# A nanobody on the helices and loops of 4-carboxymuconolactone decarboxylase

The surface this nanobody covered in its starting model lay mostly on two helical stretches of a bacterial 4-carboxymuconolactone decarboxylase and their adjoining loops, one near the end of the chain. It mixed greasy side chains with charges and exposed backbone. Every structure and binding effect described here was computed, and none was measured.

Target sequence: MDKELWEKGLAKRKAVLGEEYVNKAMSSADDFNRPFQDMLNEYCWGTIWGDERIPPKVRSMINLGLIAGLNRMEEWELHLRGAIRNGVSREEIQSILHQIAVYAGMPAGVECFRIARRVFAELDGNA

Starting nanobody: QVQLQESGGGLVQAGGSLRLSCAASGNTFSKYSYGWYRQAPGKEREFVAAIYSKDYTDYADSVKGRFTISRDNAKNTVYLQMNSLKPEDTAVYYCASNILTYWGQGTQVTVSS

The predicted pose of the binder on its target:
Amino acid sequence: MDKELWEKGLAKRKAVLGEEYVNKAMSSADDFNRPFQDMLNEYCWGTIWGDERIPPKVRSMINLGLIAGLNRMEEWELHLRGAIRNGVSREEIQSILHQIAVYAGMPAGVECFRIARRVFAELDGNA
Amino acid sequence: QVQLQESGGGLVQAGGSLRLSCAASGNTFSKYSYGWYRQAPGKEREFVAAIYSKDYTDYADSVKGRFTISRDNAKNTVYLQMNSLKPEDTAVYYCASNILTYWGQGTQVTVSS
Repeated sequence: MDKELWEKGLAKRKAVLGEEYVNKAMSSADDFNRPFQDMLNEYCWGTIWGDERIPPKVRSMINLGLIAGLNRMEEWELHLRGAIRNGVSREEIQSILHQIAVYAGMPAGVECFRIARRVFAELDGNA
Repeated sequence: QVQLQESGGGLVQAGGSLRLSCAASGNTFSKYSYGWYRQAPGKEREFVAAIYSKDYTDYADSVKGRFTISRDNAKNTVYLQMNSLKPEDTAVYYCASNILTYWGQGTQVTVSS
């Protein structure tokens, strides 16, 4: 384990996904999944999110497309919330959702729209 | 439509405090989430704090414990109380609403060492 990369990754993970969520994920880890949590901090958050050639906002946009294509909807919602935190606007998310529907399939688009509408209502209070 | 106007910025010495205000005009103030973002010269705009429709709050790690976001629905205003300011907090601070649909013009905060 590269401790410096791990700590950089943990800081980036909290910046994107929020400290409360990350602290819960870390504190609930056991002997079985703690090494995997370390891999997440080093590889995903340290190496990829720490590569400043692509700004965090843009990385969130890319991940929304990739995760939708993988059909990992719990992770998609998590990254939607992170994307908003990173500055991806409601209108930019709508445009991303159209791209998901065209390139990953309309059922993926429908599900991601359903999730986005629910998250927006939660954050803005049934507008 | 929502219009946002920030105020309360200025020059302050390190360790000092400032309170930013974001006055919102338009319908449904209490229904929207509000956030503060900041941008230092030559850097990307970054998240500072948010307050959601049920008054849940979120903070960037770099400001947690020092900054507090709050709202006063009677005044249609969102506040950012900034304590223990550091030179790294120097930036233009922007208020945003409705999942970053509406933005204010920004207010300059300068923290001198």

Residues are numbered sequentially along each chain, without an antibody numbering scheme. Every substitution was in the nanobody, and each design was compared with the baseline, the best design up to that point.

## Ser53Lys

We began in CDR2, where Ser53 hydrogen-bonded to the target's backbone at Glu122, Leu123 and Gly125 and rested against Asp124. With lysine there, the nanobody was far less likely to bind, by the model. No reliable pose emerged. Despite the acids nearby, a long, charged side chain may have fitted poorly so close to the target's backbone.

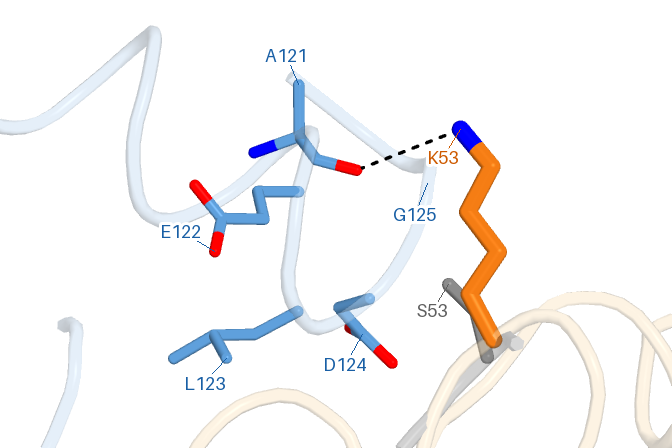
Ser53Lys beside target residues Ala121 to Gly125, with the old side chain gray, the new one orange and the target's residues blue. Throughout, dashed lines are the polar contacts of just the one model drawn; the text follows the consensus of the predictions, so the two can differ.

## Thr101Trp

Thr101, in CDR3, only grazed the target's Arg90. Tryptophan in its place was predicted to be very harmful. The model could not place the nanobody with confidence, perhaps because a rigid double ring suited this charged edge poorly.

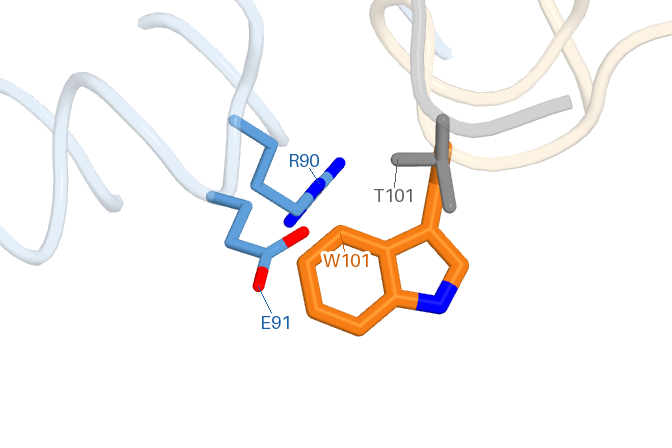
Thr101Trp near the target's Arg90 and Glu91.

## Ser33Ala + Asn98Asp

Ser33 in CDR1 held the target's Asp124 through both side chain and backbone, while Asn98 in CDR3 brushed Arg90 and Asp124. Changing both gave a design that badly underperformed in silico. It had no dependable pose. Removing a hydroxyl and adding a negative charge could each have disturbed the hold on Asp124.

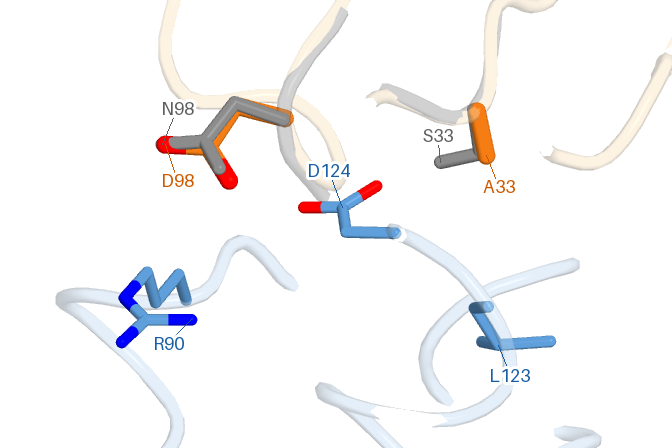
Ser33Ala + Asn98Asp overlaid on the baseline pose, with the target's Arg90, Leu123 and Asp124.

## Ser53Asn + Leu100Trp

Next came Ser53, with its bonds to the target's backbone, and CDR3's Leu100, which lay against the target's Gly87 and Ser89. The model rated this design much less likely to bind. It settled on no pose, and with both side chains enlarged, neither could be singled out.

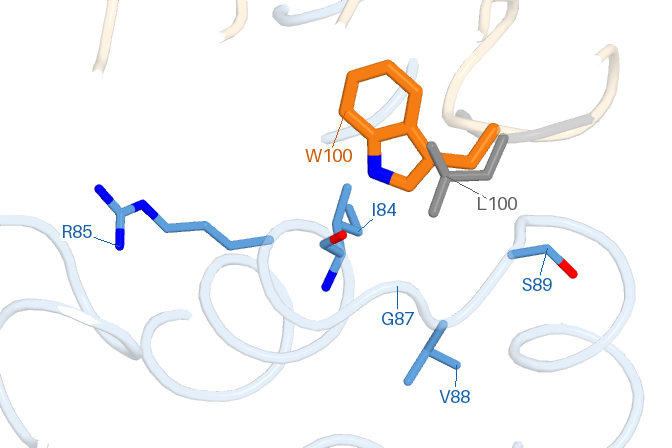
Leu100Trp from this pair, overlaid on the baseline pose near the target's Ile84, Gly87 and Ser89.

## Leu100Trp

Here only the leucine covering the target's Gly87 and Ser89 was replaced. The substitution was predicted to be severely harmful, and again the pose was uncertain. Tryptophan alone was therefore enough to upset the starting nanobody, possibly because its bulk was hard to accommodate in that setting.

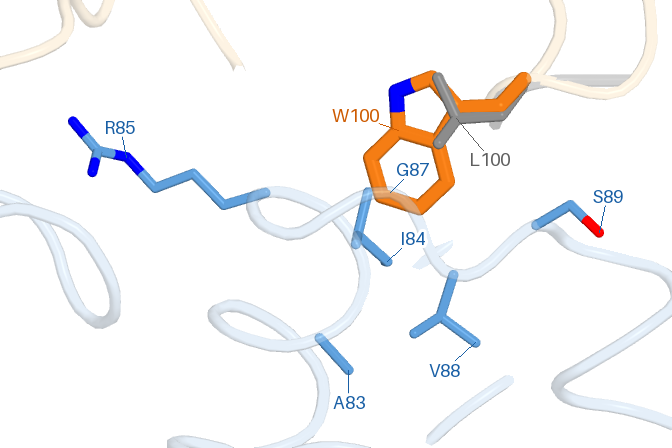
Leu100Trp overlaid on the baseline pose, beside the target's Ile84, Gly87 and Ser89.

## Tyr56Lys

Tyr56, in CDR2, had no steady contact with the target. The lysine design outperformed the starting nanobody in silico and became the baseline. Lys56 made only glancing contact with the target's Glu122. Attraction to that acid may have helped, though so faint a contact explained little.

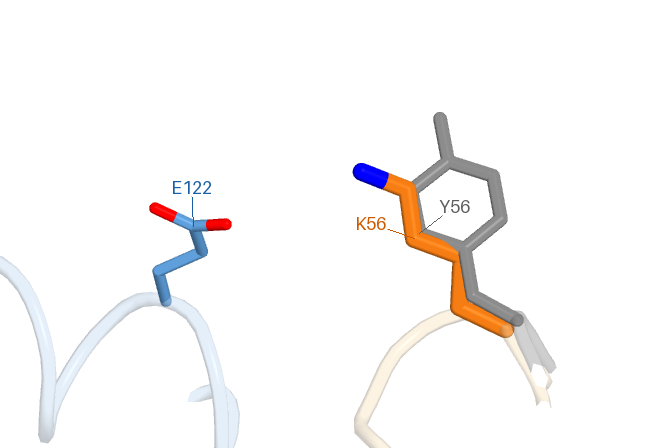
Tyr56Lys near the target's Glu122.

## Ser33Ala + Asn98Asp with Lys56

This pair returned on the new baseline, where Ser33 still bonded to the target's Asp124 and Asn98 skimmed Arg90 and Asp124. By the model, the result was less likely to bind. The nanobody adopted a different pose: Ala33 grazed the target's Glu52, and Asp98 formed a salt bridge with Lys8 and a backbone hydrogen bond to Lys12. The move suggested that the original site no longer suited it.

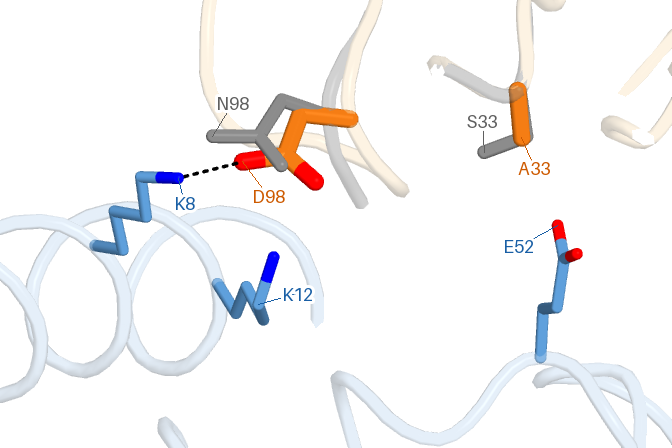
Ser33Ala + Asn98Asp with the two binders superimposed, near the target's Lys8, Lys12 and Glu52.

## Ser53Asn

In the baseline, Ser53 bonded to the backbone of the target's Glu122 and Leu123. Asparagine was predicted to be harmless, and the baseline stood. Asn53 lost the Glu122 bond, kept the backbone pairing with Leu123 and leaned on Gly125. That pairing needs no particular side chain, which probably let a compact polar residue serve where lysine had not.

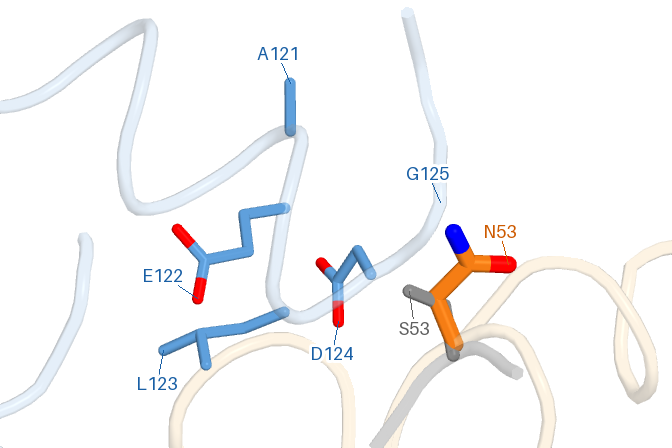
Ser53Asn beside target residues Ala121 to Gly125.

## Tyr32Lys

Tyr32, in CDR1, now made only light contact with the target's Asp124. With lysine, the design performed about level with the baseline in silico and was not kept. Lys32 formed a salt bridge with Asp124, and the nanobody's Ser53 gained a bond to the backbone of Gly125. An exposed salt bridge often barely repays the water it displaces, which may have been the case here.

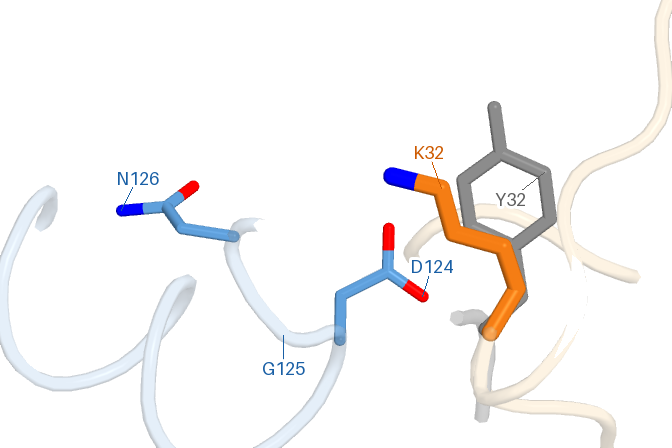
Tyr32Lys near the target's Asp124, Gly125 and Asn126.

## Leu100Trp + Thr101Arg

Back in CDR3, Leu100 covered the target's Gly87 and Ser89, and Thr101 by now hydrogen-bonded to Glu91. Replacing both made the nanobody more likely to bind, by the model, and this became the baseline.

Trp100 kept the leucine's contacts, added Ile84 and hydrogen-bonded to its backbone, something a leucine side chain cannot do. Arg101 formed a salt bridge with Glu91, despite the nearby positive charge of Arg90, and the nanobody's Tyr37 gained contact with Gly87. Why was tryptophan acceptable now? Arg101, Lys56 or both may have steadied a pose that accommodated it, but their contributions were not separated.

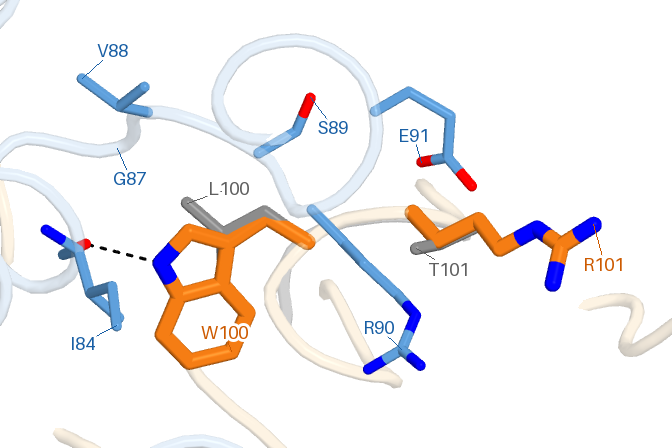
Leu100Trp + Thr101Arg beside the target's Ile84, Gly87, Ser89, Arg90 and Glu91.

## Arg101Lys

Arg101 paired with the target's Glu91 while sitting close to Arg90. Lysine left the nanobody about as likely to bind, by the model, so arginine stayed. Lys101 preserved the salt bridge and avoided the close approach to Arg90. Either flexible, positive side chain apparently suited this position.

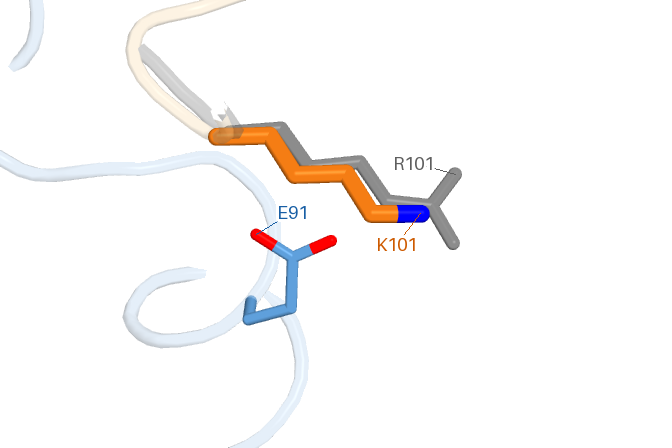
Arg101Lys with the target's Glu91.

## Ile99Asn + Trp100Thr

Ile99, in CDR3, nestled among the target's Ile84, Arg90, Phe120, Leu123 and Asp124, its backbone paired with Arg90. Next door, Trp100 covered Ile84, Gly87 and Ser89. The double substitution underperformed in silico.

The pose shifted. Asn99 paired with the backbone of Glu91, and Thr100 only skimmed Ser89 and Glu91. The nanobody's Ser33 let go of Asp124, and its framework Glu44 left Pro55 for Pro56 and a salt bridge with Lys12. Making both residues smaller or more polar probably removed the hydrophobic anchor.

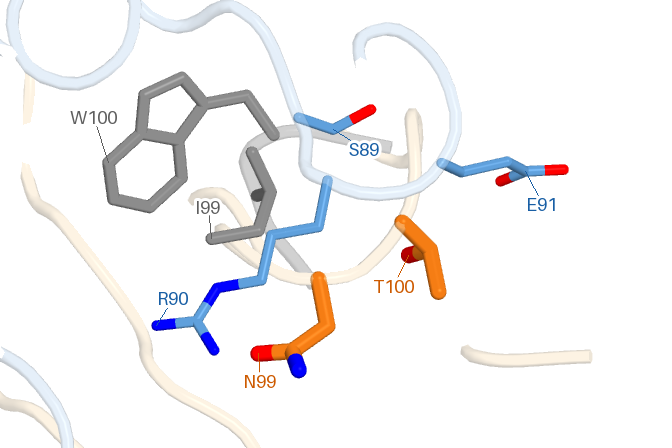
Ile99Asn + Trp100Thr with the two binders superimposed, near the target's Ser89, Arg90 and Glu91.

## Ser33Gly + Asn98Asp

In this baseline, Ser33 and Asn98 both hydrogen-bonded to the target's Asp124. Changing them together was predicted to be strongly harmful. Gly33 retained only the backbone bond. Asp98 gained a salt bridge with Arg90 but put its negative charge beside Asp124. Trading hydrogen bonds for repulsion plausibly outweighed the new bridge, although glycine's flexibility may also have mattered.

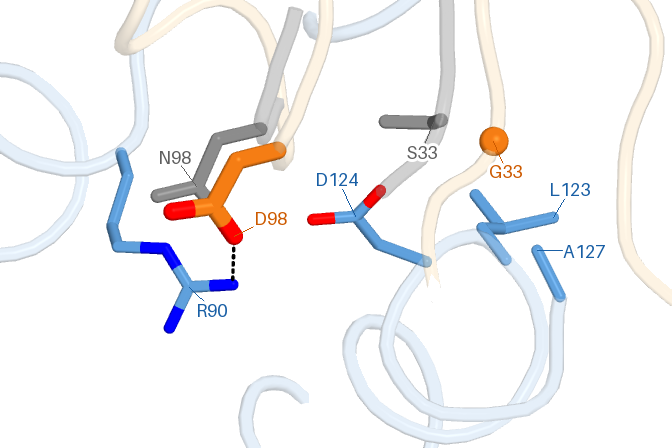
Ser33Gly + Asn98Asp near the target's Arg90, Leu123 and Asp124.

## Tyr52Lys + Tyr59Glu

Two CDR2 tyrosines came next: Tyr52 lay on the target's Leu123, and Tyr59 bonded through its backbone to Arg85. This design underperformed by a wide margin in silico. Lys52 still touched Leu123, but Glu59 barely reached Arg85, and new CDR1 and CDR2 contacts with Leu123 and Asp124 did not compensate. Lysine may have been a poorer cover for leucine, or glutamate may have disturbed the Arg85 contact.

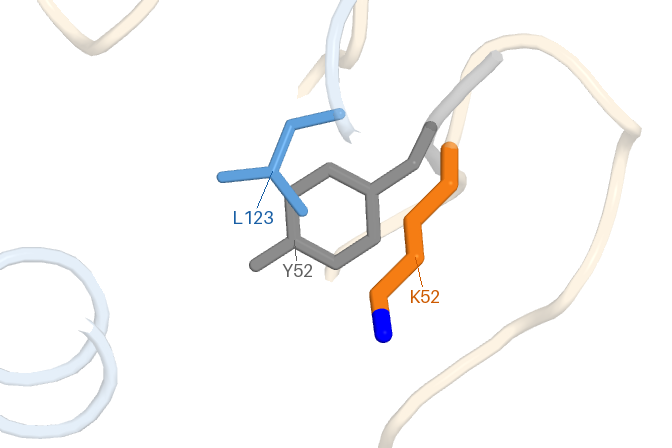
Tyr52Lys from this pair, beside the target's Leu123.

## Tyr59Gly

This time Tyr59, with its backbone bond to the target's Arg85, was changed alone. Glycine was predicted to be harmless, leaving the baseline unchanged. The bond survived, so the ring appeared dispensable. That cast suspicion on Lys52 in the previous design, without clearing glutamate at position 59.

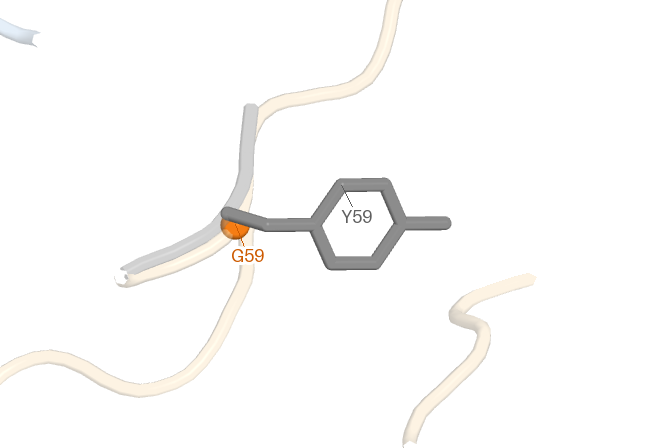
Tyr59Gly, with no target residue close enough to be drawn.

## Ser33Ala + Ser53Asn

Ser33 held the target's Asp124 by side chain and backbone, and Ser53 paired with the backbone of Leu123. Replacing both serines made no clear difference in silico, and they were retained. Both backbone bonds persisted, and Asn53 also rested on Asp124 and Gly125. The hydroxyl at position 33 thus seemed expendable here, pointing to Asp98 as the likelier problem in the earlier pairs, though it was never tested alone.

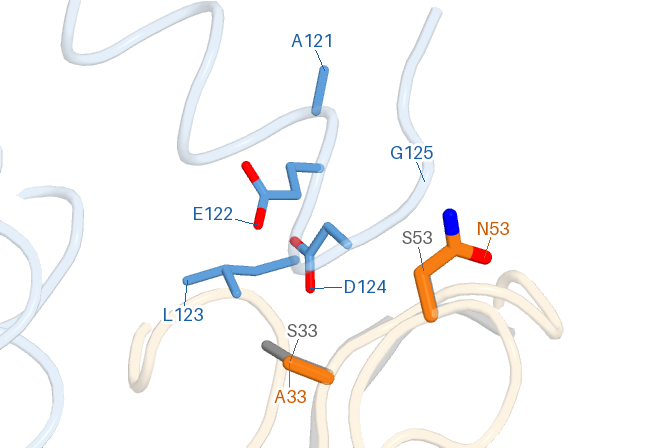
Ser33Ala + Ser53Asn beside target residues Ala121 to Gly125.

## Lys31Asn + Ile99Val

Lys31, in CDR1, brushed the target's Asp124, Gly125 and Asn126, while Ile99 filled the hollow lined by Ile84, Phe120 and Leu123. By the model, the pair left binding about equally likely, and it was not carried forward. Asn31 remained peripheral. Val99 kept all the isoleucine's contacts except Asp124, which the nanobody's Tyr32 now touched. A slightly smaller branched hydrophobe seemed sufficient.

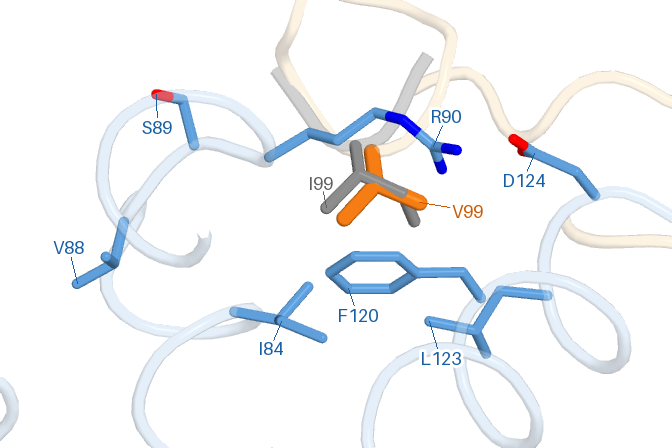
Ile99Val from this pair, among the target's Ile84, Arg90, Phe120 and Leu123.

## Ile99Asp

The same isoleucine, enclosed by the target's Ile84, Phe120 and Leu123 and paired with Arg90, was then changed alone. Aspartate made the nanobody far less likely to bind, by the model. No trustworthy pose remained. Burying a charge among greasy residues, next to the target's own Asp124, was probably too costly.

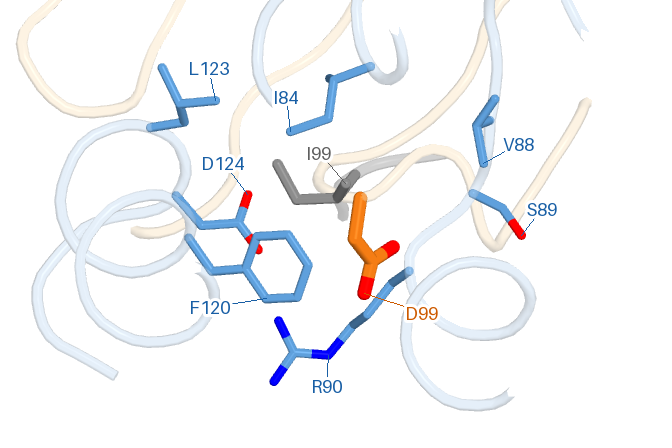
Ile99Asp overlaid on the baseline pose, among the target's Ile84, Arg90, Phe120, Leu123 and Asp124.

## Ser33Tyr

Ser33, with its hydrogen bonds to the target's Asp124, was replaced by tyrosine. The substitution was predicted to be highly harmful. Tyr33 lay against Leu123 and no longer bonded to Asp124. The nanobody's Ser53 lost its Leu123 pairing, Asn98 switched from Asp124 to Arg90, and Ile99 lost touch with Asp124. Since alanine had been tolerated, the ring's bulk had probably pried this region apart.

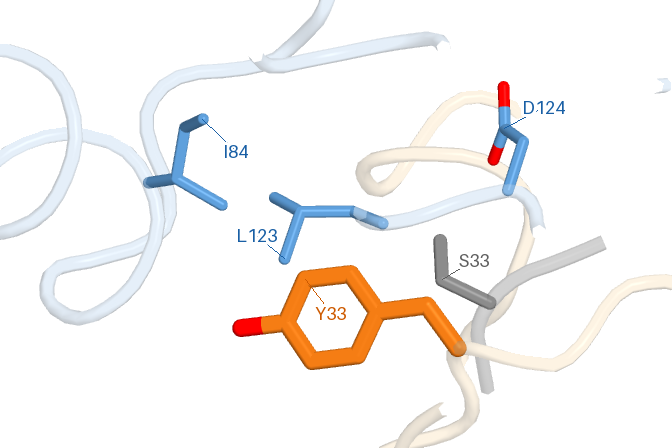
Ser33Tyr near the target's Ile84, Leu123 and Asp124.

## What the predictions favored

The best design overall carried Tyr56Lys + Leu100Trp + Thr101Arg. It far outperformed the starting nanobody in silico, with a confidently modelled interface.

Final nanobody: QVQLQESGGGLVQAGGSLRLSCAASGNTFSKYSYGWYRQAPGKEREFVAAIYSKDKTDYADSVKGRFTISRDNAKNTVYLQMNSLKPEDTAVYYCASNIWRYWGQGTQVTVSS

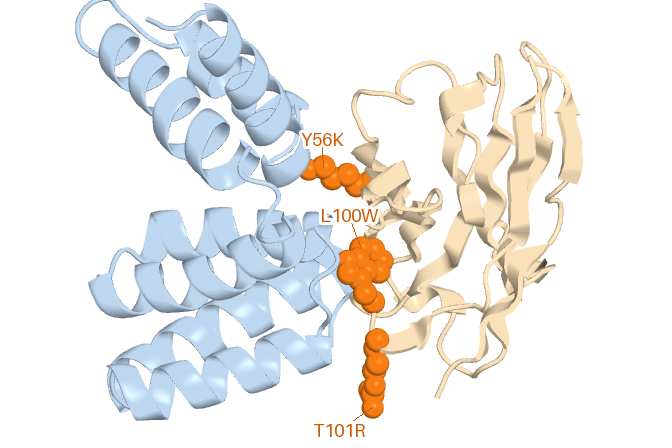
The final complex, with the target pale blue, the nanobody pale orange and the side chains that differ from the start as orange spheres.

At the center, the predictions favored a branched hydrophobe at nanobody position 99, isoleucine or valine, against the target's Ile84, Phe120 and Leu123. Beside it they favored Trp100, but only in designs that also had Lys56 and a positive residue at 101 facing the target's Glu91. Around the target's Leu123 and Asp124, they favored a small residue at 33, serine or asparagine at 53 and a neutral hydrogen-bond donor at 98.

Tyr52 on the target's Leu123 looked worth keeping, while position 59 seemed to contribute mainly its backbone. The nanobody's Tyr37, Phe47 and Asp58 met the target around Ile84 and Arg85, and its Lys64 paired with Glu19, but these were never varied.

The predictions argued against aspartate at 99 and probably at 98, tyrosine at 33, lysine at 53 and tryptophan at 101. New salt bridges alone did not reliably help, and the favored designs kept the hydrophobic center and its surrounding backbone hydrogen bonds intact.